Interviewer: The target is a metal-dependent transcriptional regulator from Bacillota, possibly a single domain of it: MGKYTKAEEDYLEAIYMLGGADGGVQSVAVSVKLGVSKPAVNMATNDLAKKGLIEKQRYGDLTLTKEGRAVAEEVYARHTLLKQLLIYIGVSEETAENDCCKIEHTLSAETVEKLRGLKEKLGF

The starting nanobody is: QVQLQESGGGLVQAGGSLRLSCAVSGIISSDYYAYWYRQAPGKQRELVAIILSDGRIWYADSAKGRFTISRDNTKNTVYLQMDNLKPEDTAVYYCNAIYDPRNYWGQGTQVTVSS

Here is the predicted structure of the unmutated complex.
């Protein structure tokens, strides 16, 4: 259940999408991807590191811990599912990306699982 | 399988230009992020430029105004145009692709800038 904030999940997902599960991610890449300042990235990643969700490697690279990766993978899977469903019903890719980012943190686990089942029934 | 092959390196006089290419195979779409890194002898690898799948671009301060990252999706190739080269640009240049969440590296191409 919602153990981490939307912002924390967004950062973990971004680091994951940038390859942080299998290699270091530069904080500037996170800044570019999320459209936030480098100081904001530094503050957020320091907090995530204190929570044991990422490690700050030598030379400033960011990597996900086991726990951080688990959170990121769940958020990423939810993001992907919602985006695919929105595209299936005719939503443009850009609108689907924006909308799934808004709703992926708010849905209950039950709703997500029912939507996953719907996607399976639809065969896409 | 995903493979990245850099080319276009070589020896050039200071003030000259080179265009590096990174041919990406095994990723059919253009929805990957591409990076150029460089590593000079005895130095740590440094990020030079980023191009995201949606076209957003970033340059390191050392590259701004002299280097241009671009991509040609029809050839599935990423480029680094390097102008007004300086001896301190001498390094092995690496292409890196993120086809989320996976991370792929090329073998590198040597750039040597003589004064």
């Amino acid at each position: 259940m919602g153990k981490y904030t939307k912002a924390e999940e967004d950062y973990l997902e971004a680091i994951y999408m940038l390859g942080g599960a299998d290699g270091g991610v530069q904080s500037v890449a996170v800044s570019v991807k999320l459209g936030v300042s480098k100081p904001a990235v530094n503050m957020a990643t320091n907090d995530l590191a204190k929570k044991g969700l990422i490690e700050k490697q030598r030379y400033g690279d960011l990597t996900l811990t086991k726990e951080g990766r688990a959170v990121a993978e769940e958020v990423y899977a939810r993001h992907t599912l919602l985006k695919q469903l929105l595209i299936y019903i005719g939503v443009s890719e850009e609108t689907a990306e924006n909308d799934c980012c808004k709703i992926e943190h708010t849905l209950s686990a039950e709703t997500v699982e029912k939507l996953r089942g719907l996607k399976e029934k639809l065969g896409f | 399988q995903v493979q990245l092959q850099e080319s276009g390196g070589g020896l050039v006089q200071a003030g000259g230009s080179l265009r590096l290419s990174c041919a990406v195979s095994g990723i059919i779409s253009s929805d990957y992020y591409a990076y150029w890194y460089r590593q000079a002898p005895g130095k740590q690898r440094e990020l030079v430029a980023i191009i995201l799948s949606d076209g957003r671009i970033w340059y390191a301060d050392s590259a701004k105004g002299r280097f241009t990252i671009s991509r040609d999706n029809t050839k599935n190739t990423v480029y680094l145009q390097m102008d007004n080269l300086k001896p301190e640009d001498t390094a092995v240049y690496y292409c890196n692709a993120i086809y989320d969440p996976r991370n792929y590296w090329g073998q590198g191409t040597q750039v040597t800038v003589s004064s």

Designer: Plausible as they may be, all the structures and binding effects here are computed, not measured.

Interviewer: Numbering sequentially along each chain, the first round gives the binder phenylalanine in place of Trp58 and tryptophan in place of Asp100. Does it gain or lose affinity?

Designer: It loses a great deal of predicted affinity. In the starting design, Trp58 in CDR2 lies against the target's Val28 and Val32, while Asp100 in CDR3 touches the target's Met17 and hydrogen-bonds to its Tyr76. The variant has no reliable pose, and either replacement could be responsible. The starting design remains our reference, the best so far.

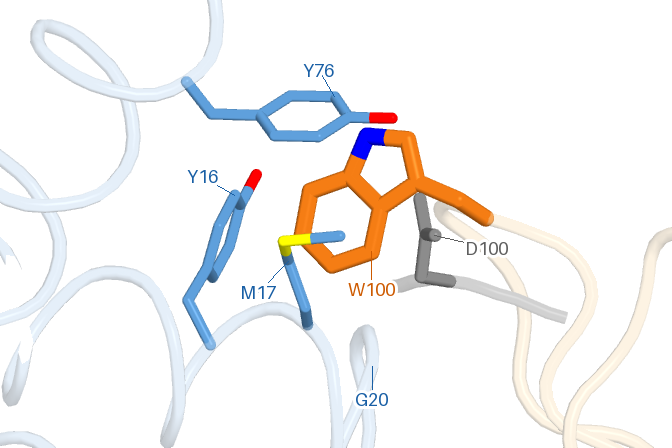
Tryptophan in place of Asp100 near the target's Tyr16, Met17 and Tyr76, with the old side chain gray, the new one orange and target residues blue. Each close-up shows one of several predicted models, with close polar atoms joined by dashes; the text goes by what most predictions agree on, which may be fewer bonds.

Interviewer: Should valine in place of Leu52 be avoided?

Designer: Yes, predicted binding drops. Leu52, in CDR2, makes a hydrophobic contact with the target's Val32. Valine is also nonpolar but a carbon shorter, so it may not reach, though its placement is uncertain.

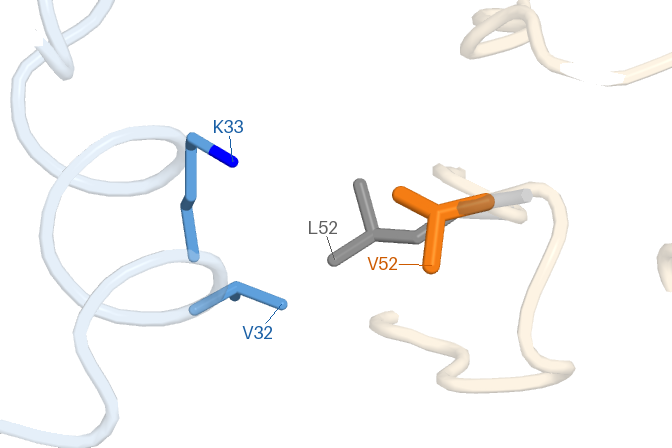
Valine in place of Leu52, laid onto the reference pose beside the target's Val32 and Lys33.

Interviewer: Is tyrosine in place of Ile50, with tryptophan in place of Asp100, an improvement on the reference?

Designer: No, it is predicted to be a long step backward. Ile50, in CDR2, rests on the target's small Ala29. Both replacements add bulk and could crowd the interface, but with no dependable pose I can't apportion the blame.

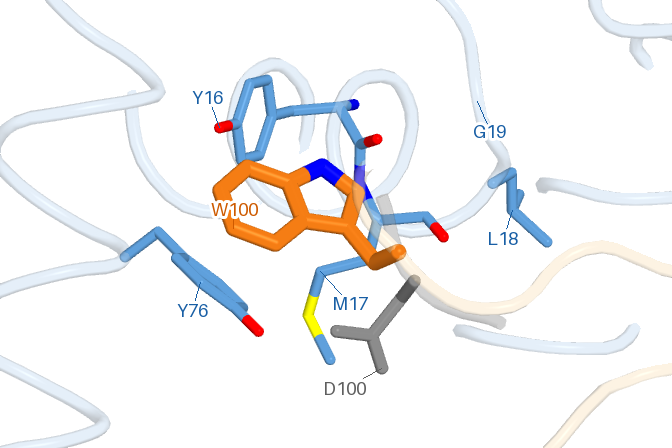
Tryptophan in place of Asp100, laid onto the reference pose near the target's Tyr16, Met17 and Tyr76.

Interviewer: Does the nanobody bind better with asparagine in place of Tyr33?

Designer: No, much worse in the prediction. Tyr33, in CDR1, packs against the target's Leu18 and hydrogen-bonds to its Lys33. The variant finds no convincing fit. Asparagine can form hydrogen bonds, but probably lacks the reach and nonpolar surface to do both jobs.

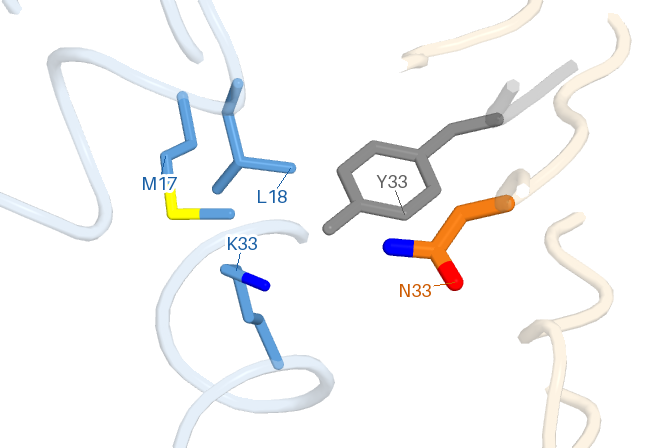
Asparagine in place of Tyr33, with the target's Met17, Leu18 and Lys33.

Interviewer: Tell me whether isoleucine in place of Tyr33 gains or loses affinity.

Designer: It loses heavily, as modelled. Isoleucine might suit the target's Leu18, but its side chain cannot hydrogen-bond to Lys33. The pose is again unresolved, and I infer that hydrophobicity alone is not enough here.

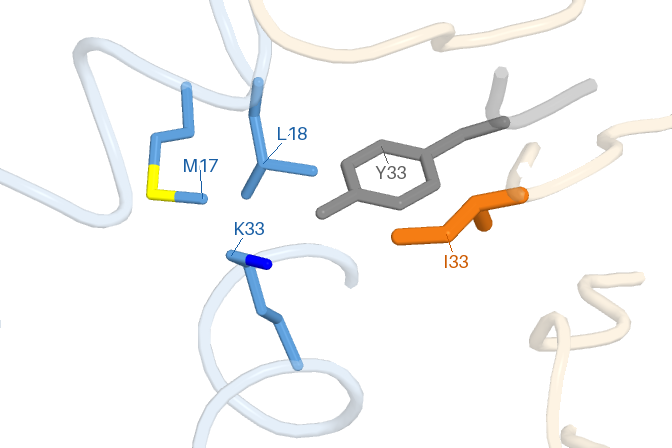
Isoleucine in place of Tyr33, beside the target's Met17, Leu18 and Lys33.

Interviewer: Is asparagine in place of Tyr35 one to avoid?

Designer: Yes, computed binding falls sharply. Tyr35, in CDR1, covers the target's Ala29, whose methyl group offers a polar amide nothing to bond with. Losing the ring plausibly leaves it poorly covered, although no trustworthy pose shows this.

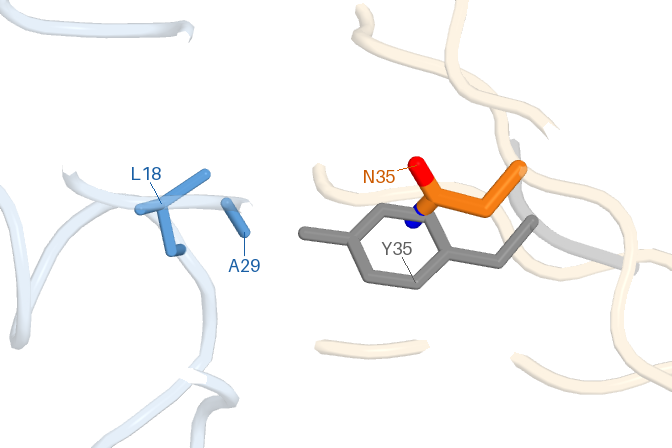
Asparagine in place of Tyr35, near the target's Leu18 and Ala29.

Interviewer: Does tyrosine in place of Leu52, with serine in place of Pro101, improve on the reference?

Designer: No, the prediction is a step backward. Tyr52 keeps leucine's contact with the target's Val32, reaches its Lys33 and hydrogen-bonds to its Ala29 backbone. Ser101, in CDR3, touches the target's Tyr16 as proline does, while the binder's Asp100 loses contact with the target's Met17. The contacts don't clearly explain the decline, and neither replacement is isolated.

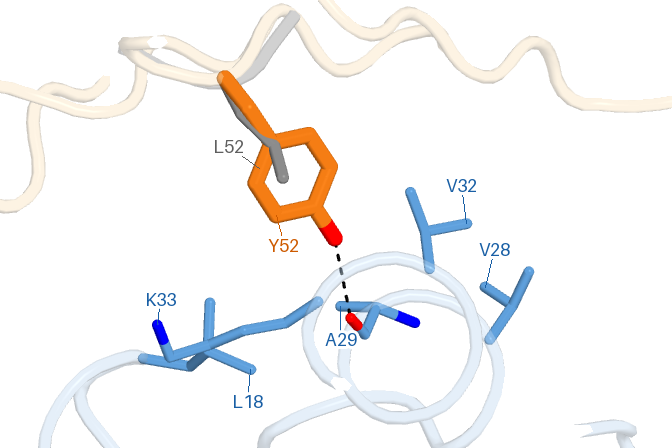
Tyrosine in place of Leu52, with the target's Ala29, Val32 and Lys33.

Interviewer: Is binding any better with isoleucine in place of Trp58?

Designer: No, it is expected to be far worse, and the complex can't be placed with confidence. Tryptophan's broad double ring spans the target's Val28 and Val32. Isoleucine matches their nonpolar character but is presumably too small to cover both.

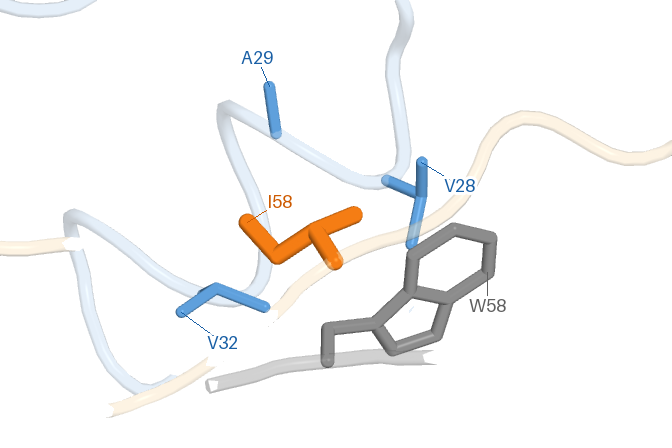
Isoleucine in place of Trp58, beside the target's Val28, Ala29 and Val32.

Interviewer: Take tryptophan in place of Tyr35 and tyrosine in place of Asp100. Is affinity gained or lost?

Designer: Lost, according to the prediction. A larger ring may fit poorly over the target's Ala29, or tyrosine may disturb the spot where aspartate meets the target's Met17 and Tyr76. With paired replacements and an uncertain pose, both explanations stay open.

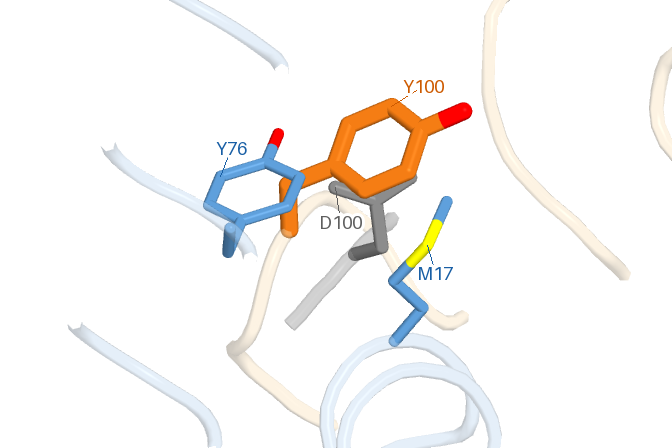
Tyrosine in place of Asp100, near the target's Met17 and Tyr76.

Interviewer: Should we avoid tyrosine in place of Trp58?

Designer: Yes, modelled binding drops steeply, and no credible pose emerges. Tyrosine is aromatic, yet fares badly just as isoleucine does. That suggests the target's Val28 and Val32 need tryptophan's particular breadth and shape.

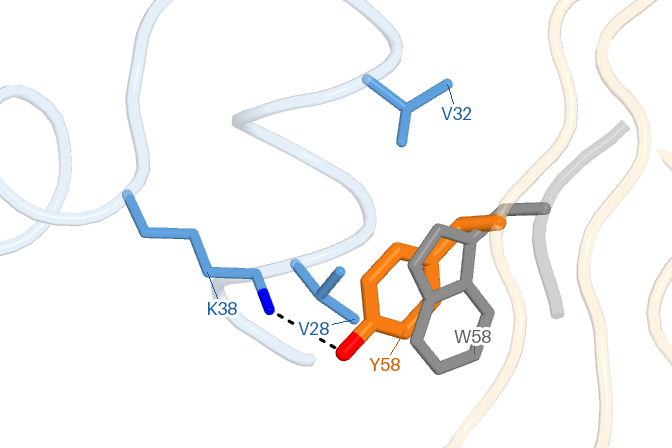
Tyrosine in place of Trp58, with the target's Val28, Val32 and Lys38.

Interviewer: Would leucine in place of Tyr33 be an improvement on the reference?

Designer: No, it is a predicted setback, though milder than with asparagine or isoleucine. Leucine might preserve some packing on the target's Leu18, but has no hydroxyl for Lys33. The fit is too uncertain to explain why it does less harm than isoleucine.

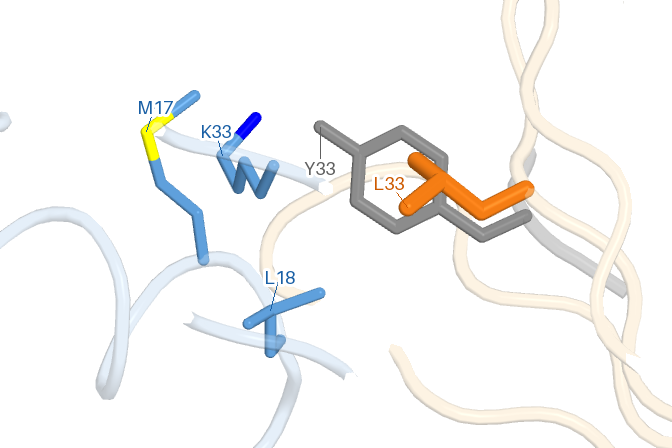
Leucine in place of Tyr33, near the target's Met17, Leu18 and Lys33.

Interviewer: Does it bind better with aspartate in place of Tyr33 and glutamate in place of Asp100?

Designer: No, the computed binding is much worse, with no settled pose. Aspartate could attract the target's Lys33, but gives up the ring against Leu18. Glutamate keeps the charge near the target's Tyr76 while lengthening the side chain. The other results at position 33 make me suspect the lost ring, but this pair can't establish it.

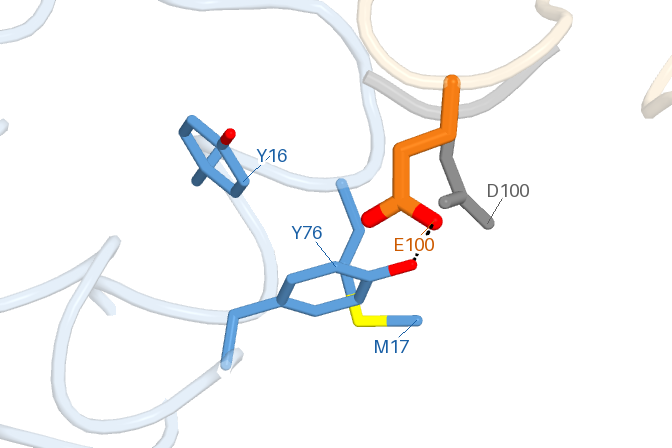
Glutamate in place of Asp100, beside the target's Tyr16, Met17 and Tyr76.

Interviewer: With tryptophan in place of Arg56 and lysine in place of Arg102, does affinity rise or fall?

Designer: It is predicted to fall a long way. Arg56, in CDR2, lies along the target's Lys33 and hydrogen-bonds to the backbone of both Val32 and Lys33. Arg102, in CDR3, only grazes the target's Asp22. A rigid indole may be unable to reproduce those backbone bonds, but the pose is unreliable and the lysine could contribute too.

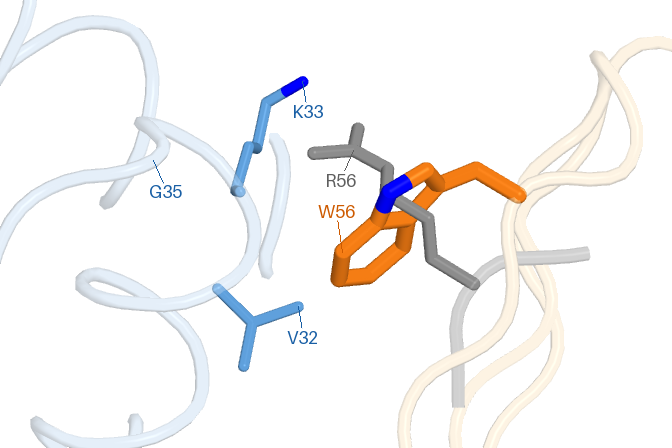
Tryptophan in place of Arg56, near the target's Val32, Lys33 and Gly35.

Interviewer: Should threonine in place of Ile50 be avoided?

Designer: Yes, expected binding is far weaker. Threonine branches like isoleucine, but is smaller and brings a hydroxyl to the contact with the target's Ala29. The variant has no well-defined placement, so it is only my inference that this spot wants a snug, nonpolar side chain.

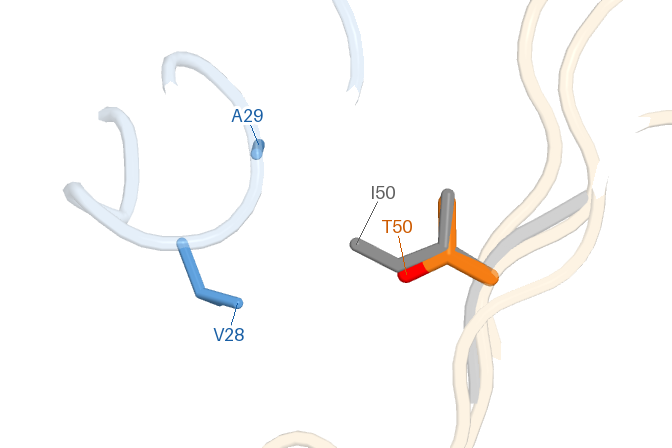
Threonine in place of Ile50, laid onto the reference pose beside the target's Val28 and Ala29.

Interviewer: Is tyrosine in place of Leu52, with asparagine in place of Ile98, a step up from the reference?

Designer: No, a large predicted step down. Ile98, in CDR3, joins Tyr33 against the target's Leu18, and an amide would weaken that hydrophobic cluster. Tyr52 has a defined pose when paired with Ser101 and none here, which casts suspicion on Asn98 without isolating it.

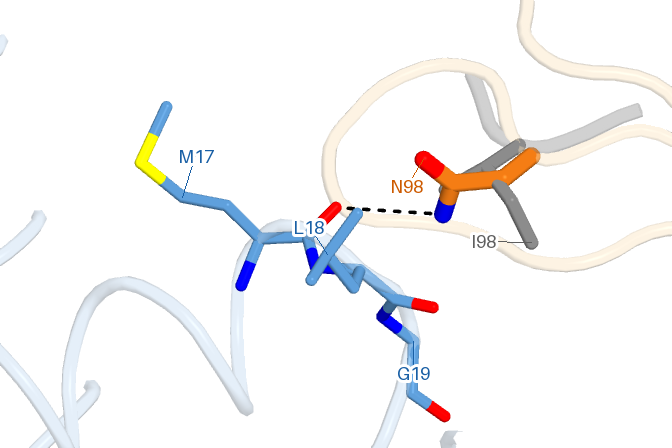
Asparagine in place of Ile98, with the target's Met17, Leu18 and Gly19.

Interviewer: Does the nanobody bind better with leucine in place of Pro101?

Designer: Yes, far better in the prediction. Proline touches only the target's Tyr16, whereas leucine packs against Tyr16, Met17 and Tyr76. Those aromatic rings and the methionine make a largely nonpolar patch, which the longer side chain probably fills more completely.

Interviewer: What happens around it?

Designer: The binder's Asn103 gains a hydrogen bond to the target's Asp22. Its Asp100 loses both the Met17 contact and the hydrogen bond to Tyr76, so those appear dispensable once leucine is there. The Leu101 variant becomes the reference.

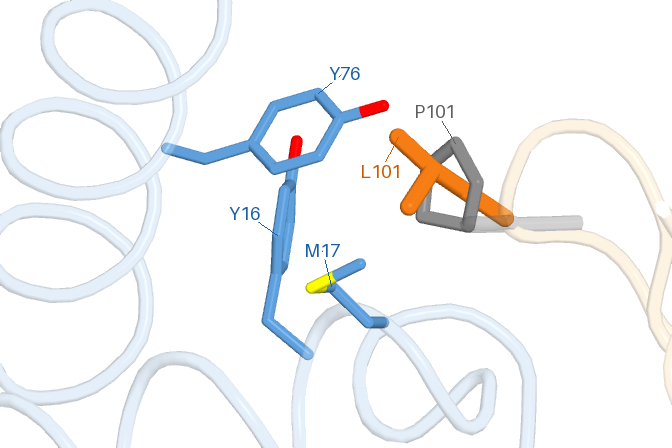
Leucine in place of Pro101, beside the target's Tyr16, Met17 and Tyr76.

Interviewer: Tell me whether histidine in place of Asn103 gains or loses affinity.

Designer: Neither, as predicted affinity is about the same. Asn103, in CDR3, hydrogen-bonds to the target's Asp22 through both side chain and backbone. Histidine keeps only the backbone bond of those, but bonds to the backbone of the target's Gly19 and Gly24 and rests against Gly19, Asp22 and Gly23. The exchange seems to balance out, and the reference keeps asparagine.

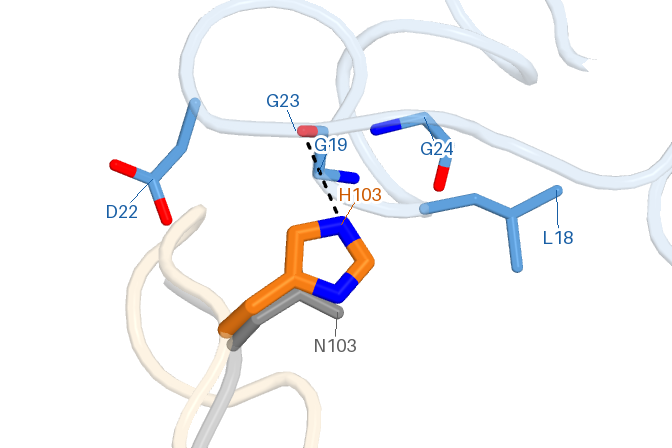
Histidine in place of Asn103, with the target's Gly19, Asp22, Gly23 and Gly24.

Interviewer: Should we avoid isoleucine in place of Asp31 together with lysine in place of Arg56?

Designer: No, the pair boosts predicted binding. Asp31, in CDR1, has no lasting contact with the target, while Ile31 packs against its Glu93, Glu94 and Glu97. Removing a negative charge near those glutamates may relieve repulsion, and isoleucine can lie along their carbon chains.

Interviewer: And the lysine?

Designer: Lys56 keeps the hydrogen bond to the target's Lys33 backbone, but loses arginine's packing on that residue. At the target's Val32, it trades a backbone bond for packing. Neither replacement can be credited alone, and both join Leu101 in the new reference.

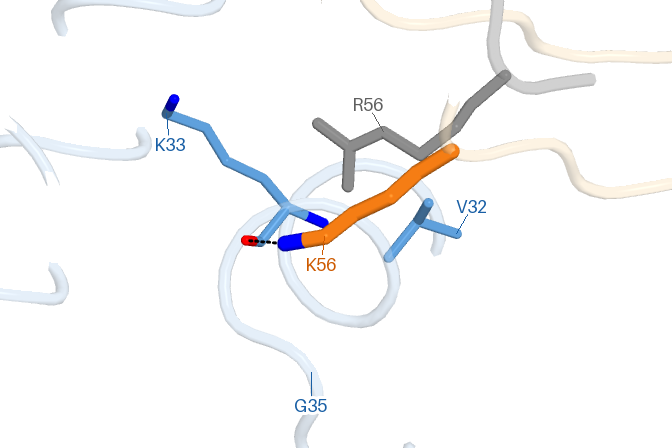
Lysine in place of Arg56, near the target's Val32, Lys33 and Gly35.

Interviewer: On this reference, is leucine in place of Tyr33 an improvement?

Designer: No, it is a modelled step backward. Tyr33 here contacts the target's Met17 and Leu18 and hydrogen-bonds to its Lys33, while leucine retains only Leu18. The binder's neighbouring Tyr32 takes up the Met17 contact and both bonds to and packs against Lys33, but Ile31 loses the target's Glu93 and Glu97. CDR1 seems to rearrange without fully compensating, so Tyr33 stays.

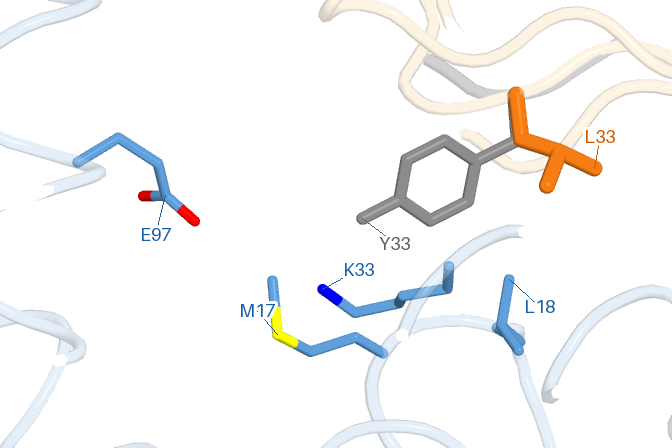
Leucine in place of Tyr33, with the target's Met17, Leu18, Lys33 and Glu97.

Interviewer: Which design is best overall?

Designer: The one with isoleucine in place of Asp31, lysine in place of Arg56 and leucine in place of Pro101. It is predicted to bind far better than the start, with a confidently modelled interface. Its sequence is: QVQLQESGGGLVQAGGSLRLSCAVSGIISSIYYAYWYRQAPGKQRELVAIILSDGKIWYADSAKGRFTISRDNTKNTVYLQMDNLKPEDTAVYYCNAIYDLRNYWGQGTQVTVSS

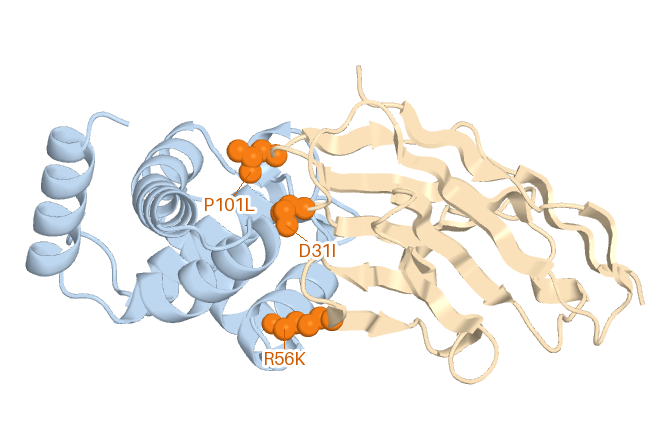
The final complex, with the target pale blue, the binder pale orange and side chains that differ from the start as orange spheres.

Interviewer: What does this target want from a binder?

Designer: The predictions favor close nonpolar packing on its helices. That means the binder's Trp58 across the target's Val28 and Val32, Leu52 against Val32 and Lys33, and Ile50 and Tyr35 over Ala29. Tyr33 shares the target's Leu18 with Ile98, and supplies a hydrogen bond to Lys33 as well. The clearest predicted gain comes from leucine at 101, against the target's Tyr16, Met17 and Tyr76.

Around that core, they favor Ile31 beside the target's glutamates together with Lys56 bonding to its Lys33 backbone. Asparagine and histidine do about equally well at 103, near the target's Asp22. The framework residues Gln44 and Leu47 meet the target's Tyr59 and Gln26, but their preferences are untested.

Interviewer: And what should be avoided?

Designer: The predictions disfavor smaller side chains at binder positions 33, 35, 50, 52 and 58, whether those tried are polar or nonpolar. Larger residues at 35, 50, 52, 56 and 100 appear only in pairs that lower predicted binding, so they call for caution, though none is individually ruled out.